Interviewer: The target is a MarR family transcriptional regulator from Peptoniphilus, with this sequence: MLDKFNYFSSEVFNIVKNWQKLAGQVMKDFGLNASQLIYMLALYDHDKLNSQELVKISGKDKSDVSRNLNQMIRSGIVEKKSNKKNNYGGSFYLTEKGRLIGSKISEKTMEYIELANKNISRDKKEIFYEVLGALSENIENLTEEKL

The starting minibinder is: DADFDELLEEFFAALIRFLEGPNPATFAEAERLLGRMNFEQFRALLEILLAASDAYKAAGYNSDALDDFLFDAMYIYSQRFGEEDEEEERRRRQ

Structure prediction before any mutation:
């Protein structure tokens, strides 16, 4: 049992660590960092997203999301659209420049994903994602229950 | 500075009104008062509010309204002081 737990923890950590290295390689050519990959992909896949949606997708707190989006806005890659009267609320979307960069990032990311899935059958991937989702939800629920 | 202390007092009163009823109208007064702050004042305020949000989360309190305010306040800060902020961050890392 402890051997299985150690194997799980070690492999999850290694996947995250190595994925972050690949994300850094993908993002480097565009003057962006690895932490901004998920925002680029989320905004590329969706027409627009508000702050709550970006927090949920990234799994990061609002201050991290805000800092990254503001860096991308200053770079001309993301634009914010708020109500006409003030800056309260609103949504984020990729600029024309951002969509061009996003398409290249999406293509490179898909290439790495295809390579990472090499020699893994569709049926095994579907089962893995089902189990991963269940584990993620169960572990999150344990942290939300005050032990 | 007595003028900044009075500005802060008005700002926190406006912030409390926003936190009690988040909407564009309650945000507008706090936003107007943010517009009167310079780079150092606004940066210092954001540091305080970020720490307050962290403290709320650590204590198990709901910080959603404050975090929504911070999100928009950080956007305003970035639009006004983006270059100054980047230069200051670079200096602090040396």
């Amino acid at each position: 049992m402890l051997d299985k737990f150690n194997y799980f923890s070690s492999e999850v950590f290694n996947i995250v660590k190595n994925w972050q290295k690949l994300a850094g390689q993908v993002m480097k050519d565009f003057g962006l960092n690895a932490s901004q990959l998920i925002y680029m992909l989320a905004l590329y896949d969706h027409d627009k997203l508000n702050s709550q949606e970006l927090v949920k997708i990234s799994g990061k707190d609002k201050s991290d999301v805000s800092r990254n989006l503001n860096q991308m806005i200053r770079s001309g890659i993301v634009e914010k659209k708020s109500n006409k009267k003030n800056n309260y609320g609103g949504s984020f979307y990729l600029t024309e420049k951002g969509r061009l960069i996003g398409s290249k990032i999406s293509e490179k990311t898909m290439e790495y994903i295809e390579l990472a899935n090499k020699n893994i059958s569709r049926d095994k991937k579907e089962i893995f994602y089902e189990v991963l989702g269940a584990l993620s939800e169960n572990i999150e629920n344990l942290t939300e229950e005050k032990l | 500075d007595a003028d900044f202390d009075e500005l802060l007092e008005e700002f926190f009163a406006a912030l409390i009104r926003f936190l009690e009823g988040p909407n564009p109208a309650t945000f507008a007064e706090a936003e107007r008062l943010l517009g009167r702050m310079n780079f150092e004042q606004f940066r210092a305020l954001l540091e305080i509010l970020l720490a307050a949000s962290d403290a709320y989360k650590a204590a198990g309190y709901n910080s959603d309204a404050l975090d929504d305010f911070l999100f928009d306040a950080m956007y305003i800060y970035s639009q006004r002081f983006g270059e100054e902020d980047e230069e200051e961050e670079r200096r602090r890392r040396q």

Designer: All structures and binding effects here come from computer prediction, not from experiments.

Interviewer: The first candidate is S78D. The binder's S78, on helix 4, rests against target N70 and hydrogen-bonds to R74. What happens?

Designer: Predicted affinity is higher, making this the current lead. D78 still meets target N70 and forms a salt bridge with R74. Pairing opposite charges plausibly helps, though contacts also shift elsewhere.

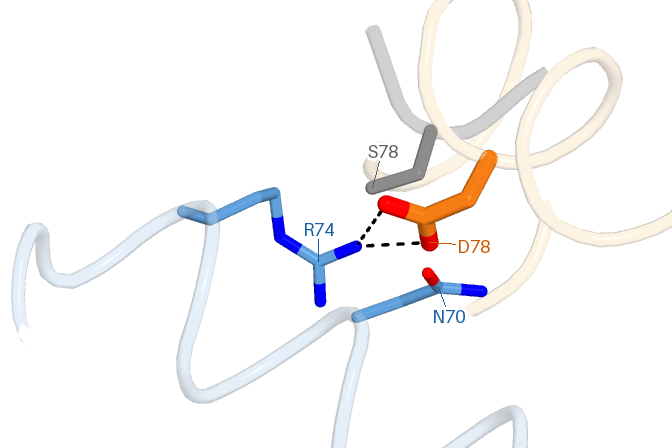
S78D beside target N70 and R74, with the old side chain gray, the new one orange and target residues blue. The close-ups each come from a single predicted structure, whose polar contacts are dashed; the text goes by what most predictions agree on, which may be fewer bonds.

Interviewer: What about D78P, replacing that salt-bridging aspartate?

Designer: Predicted affinity is far lower, and no reliable binding arrangement emerges. Proline lacks a backbone NH and probably distorts helix 4.

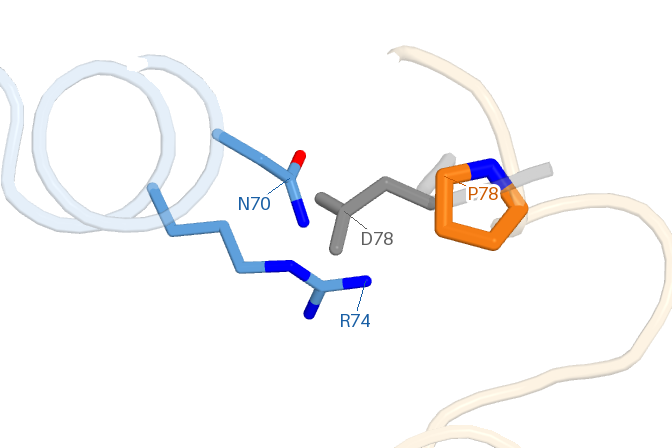
D78P with target N70 and R74.

Interviewer: Next is F71D/D72V, also on helix 4. Binder F71 lies against target S51, V55, K62, V65 and S66. Binder D72 pairs with target K80, touches Y88 and hydrogen-bonds to the G89 backbone.

Designer: The pair gives much lower predicted affinity. D71 makes polar contacts with target S51 and K62 but loses the ring's broad packing, while V72 keeps only target Y88. Either loss could be responsible.

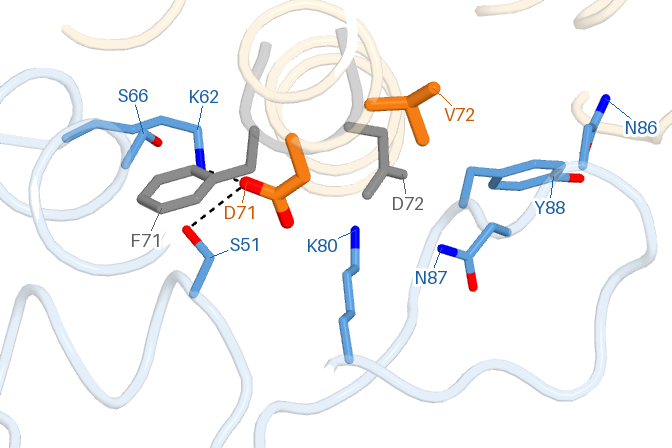
F71D/D72V with target S51, K62, S66, K80, N86, N87 and Y88.

Interviewer: And F71L alone, putting leucine where that ring packs?

Designer: Predicted affinity is again far lower. Of the ring's target partners, L71 retains just S66. Being hydrophobic is apparently insufficient, and the site seems to need phenylalanine's size and flat shape.

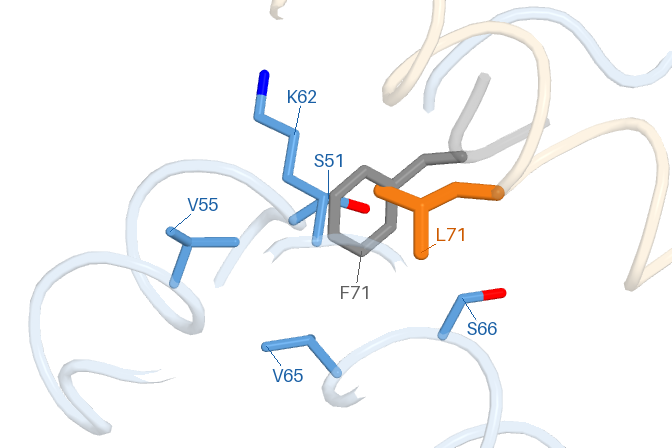
F71L with target S51, V55, K62, V65 and S66.

Interviewer: On binder helix 2, E31 hydrogen-bonds to target N87. How does E31D fare?

Designer: It has lower predicted affinity. D31 loses that bond and only grazes target N86. The charge is the same, but the side chain is one carbon shorter, so reach probably matters.

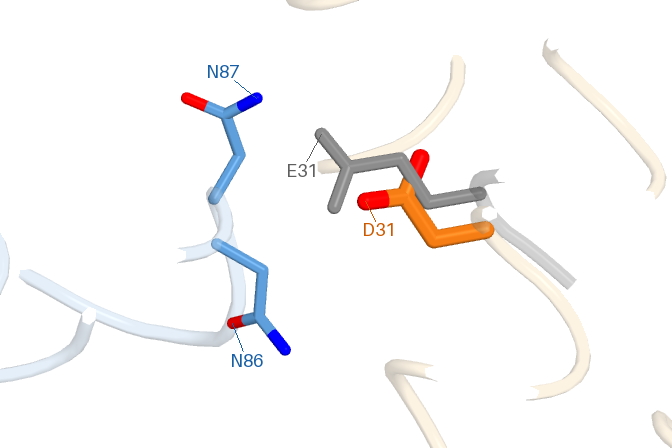
E31D with target N86 and N87.

Interviewer: Binder N23 sits in a loop and just brushes target Y88. What does N23G do?

Designer: Predicted affinity is essentially unchanged, so the current lead stays. Glycine makes the same faint contact, suggesting that the asparagine side chain adds little.

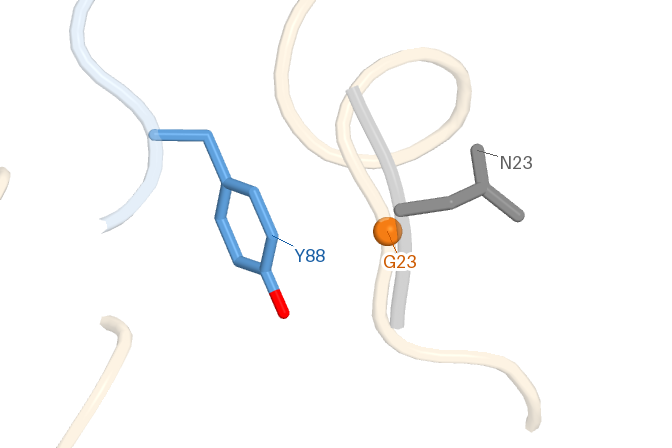
N23G with target Y88.

Interviewer: And N23S, at the same spot?

Designer: That also leaves predicted affinity about level. Serine likewise skims target Y88, as fits a tolerant position at the interface's edge.

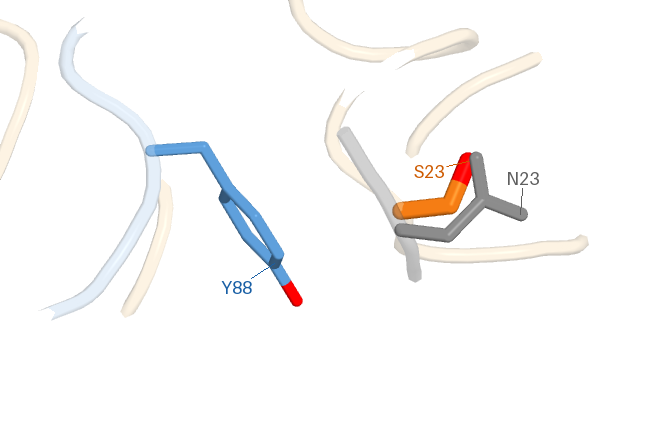
N23S with target Y88.

Interviewer: Back on helix 4, binder E86 has a salt bridge to target R74. What comes of E86D?

Designer: Higher predicted affinity, and it becomes the current lead, retaining D78. D86 bridges to target R67 as well as R74 and hydrogen-bonds to Q71. Binder E89 also engages target R67. The shorter side chain seems to place its charge better between the arginines.

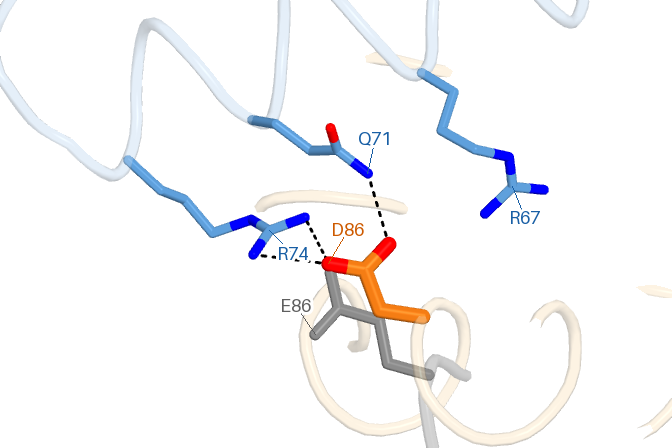
E86D with target R67, Q71 and R74.

Interviewer: Now F18Y/Y75F. Binder F18, on helix 1, contacts target Y88, and binder Y75, on helix 4, lies against target I73, K80 and N87.

Designer: Predicted affinity is much lower, without a dependable model of the complex. One ring gains a hydroxyl and the other loses one. That could disturb packing around the target's loop, but the effects cannot be separated.

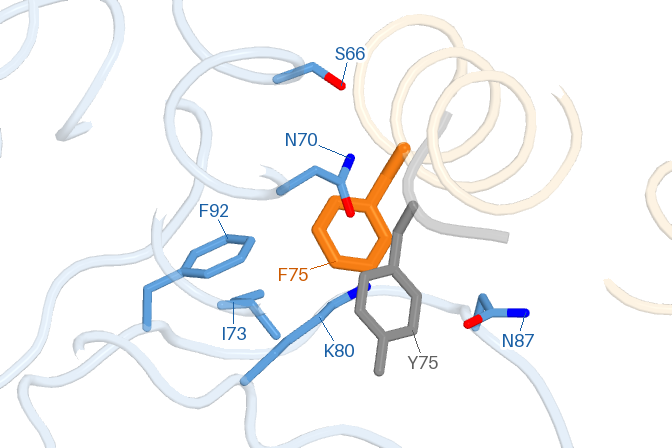
Y75F with target S66, N70, I73, K80, N87 and F92.

Interviewer: Binder D67, on helix 4, touches target K62 and forms a salt bridge with it. What about D67S?

Designer: Predicted affinity is lower. Serine still touches the lysine but cannot balance its charge, a likely cause. Binder D86 also loses its bridge to target R67.

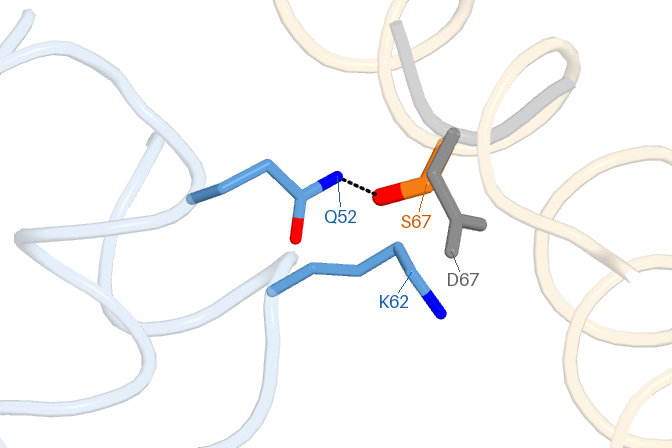
D67S with target Q52 and K62.

Interviewer: F27G changes a helix 2 residue of the binder that leans on target N87 and Y88.

Designer: The result is lower predicted affinity. G27 and binder A28 form backbone hydrogen bonds to target Y88, but the ring's packing is gone, and binder P24 loses its contacts with that loop. The new bonds apparently cannot compensate.

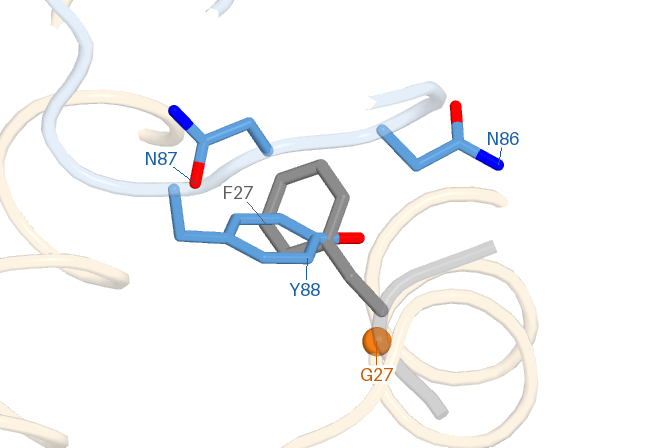
F27G with target N86, N87 and Y88.

Interviewer: What about F27E/Y75F? Both original binder rings touch target N87, with F27 also on Y88 and Y75 on I73 and K80.

Designer: Predicted affinity is far lower, and the binder has no trustworthy placement. Both candidates containing Y75F behave this way, which casts suspicion on losing the hydroxyl. Still, Y75F never appears alone, and replacing F27 with a charged residue could be costly itself.

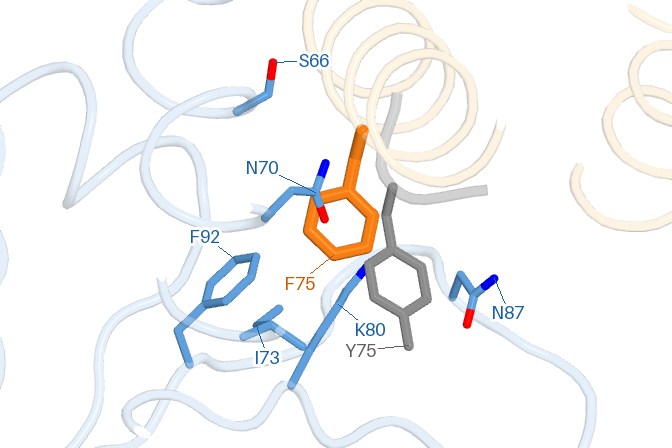
Y75F with target S66, N70, I73, K80, N87 and F92.

Interviewer: Then K57E/G82Y. Binder K57, on helix 3, sits near the similarly charged target K62, while binder G82, on helix 4, hardly meets target R74.

Designer: Predicted affinity stays about the same, and neither change is kept. E57 pairs with target K62 and Y82 rests on R74. However, binder D86 loses its bridge to target R74, and binder M74 its backbone bond to target N70, so gains and losses may cancel.

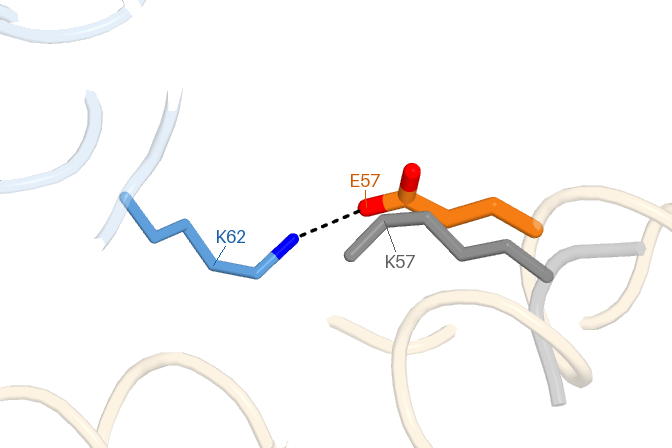
K57E with target K62.

Interviewer: And G82P, at that glycine near target R74?

Designer: Much lower predicted affinity, with no convincing bound structure. Since tyrosine is accommodated here in the previous candidate, proline's disruption of the helix is a likelier cause than bulk.

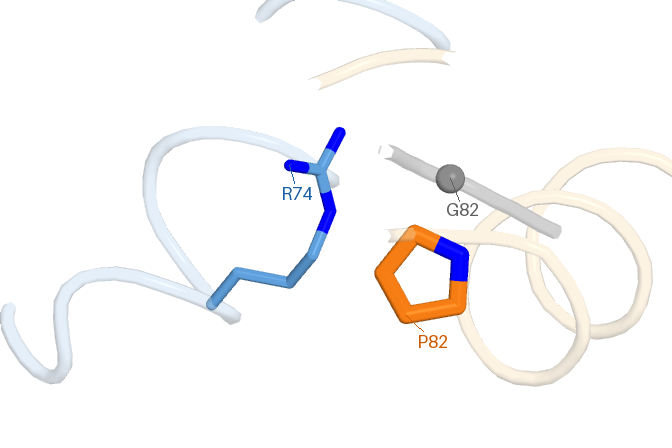
G82P overlaid on the earlier design's pose, with target R74.

Interviewer: M74S affects helix 4, where the binder's methionine lies against target K62 and S66 and its backbone hydrogen-bonds to N70.

Designer: This candidate is lower in predicted affinity. The backbone bond survives, but the packing disappears, and binder L50, S53 and D54 lose contact with target K62. Serine is probably too small to fill the space.

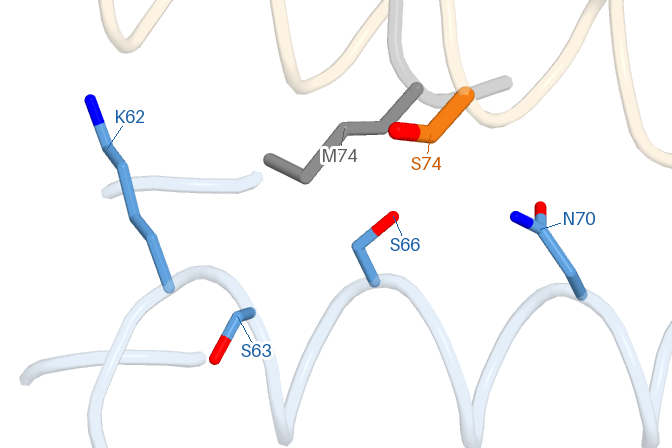
M74S with target K62, S63, S66 and N70.

Interviewer: What of S53G/E89Q? Binder S53, on helix 3, hydrogen-bonds to target K62, and binder E89, on helix 4, touches and forms a salt bridge with target R67.

Designer: Together they give lower predicted affinity. G53 has no consistent target contact, Q89 scarcely reaches target R67, and binder D86 loses that arginine too. Weaker charge pairing may be the reason, although glycine could also loosen helix 3.

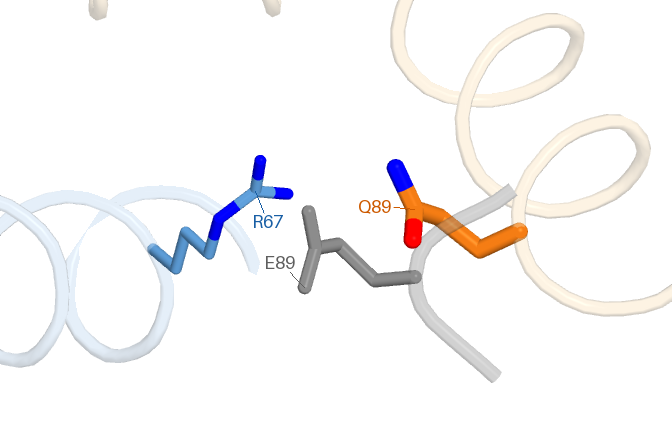
E89Q with target R67.

Interviewer: Now L70Y/D78G, both on helix 4. Binder L70 only grazes target K62, while binder D78 rests on target N70 and pairs with R74.

Designer: Predicted affinity is higher, and this becomes the current lead. Y70 packs against target K62 and S63, while G78 retains only faint contact with N70 and R74. Binder P22 gains a backbone bond to target Y88, and binder D85 now pairs with target R67. The added aromatic packing may outweigh the lost salt bridge, especially with binder D86 still holding target R74, but neither change is seen alone.

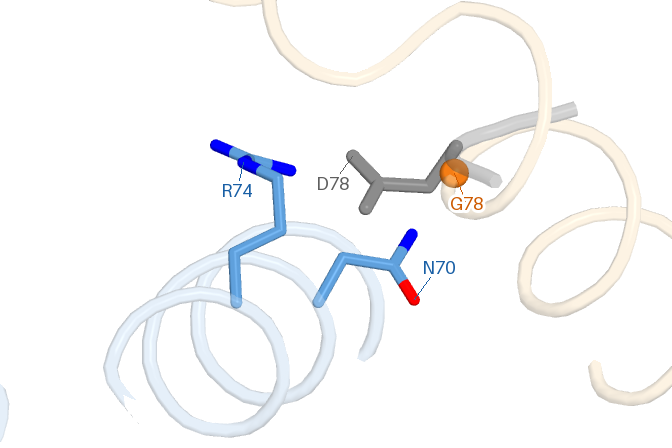
D78G with target N70 and R74.

Interviewer: Which design is best overall?

Designer: That last one, whose predicted affinity is far higher than the starting design's and whose interface is modelled with confidence. Its net changes are L70Y/S78G/E86D, giving: DADFDELLEEFFAALIRFLEGPNPATFAEAERLLGRMNFEQFRALLEILLAASDAYKAAGYNSDALDDFYFDAMYIYGQRFGEEDDEEERRRRQ

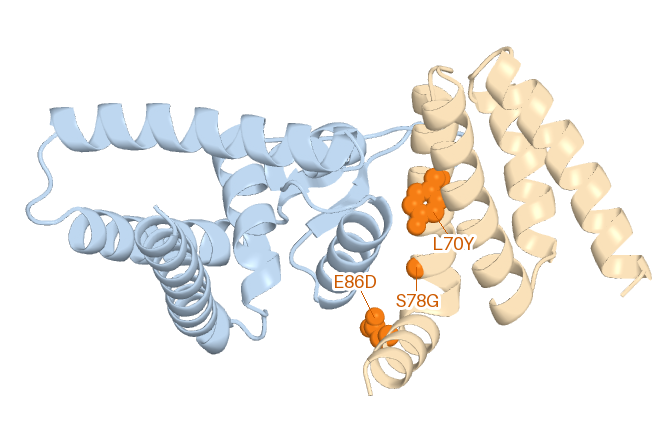
The whole final complex, with the target pale blue, the binder pale orange and side chains that differ from the start as orange spheres.

Interviewer: So what does this target want from a binder?

Designer: The predictions favor an unbroken helix 4 carrying large side chains. Binder F71 covers target S51, Q52, V55 and K62, with M74 on target S66 and Y70 on target K62 and S63. The target's loop around N87 and Y88 suits aromatic packing from binder F18, F27 and Y75, plus the long reach of E31.

They also favor acids facing the target's positive charges: binder D67 at K62, D72 at K80, D86 at R74, and D85 and E89 at R67. Length matters, with aspartate preferred at binder position 86 and glutamate at 31. Binder position 23 is tolerant, and 78 can be glycine, at least alongside Y70.

What they disfavor is proline at binder positions 78 or 82, shrinking F27, F71 or M74, and neutralizing D67. Changes to binder D72, Y75 and E89 also look risky, though that evidence comes only from paired changes.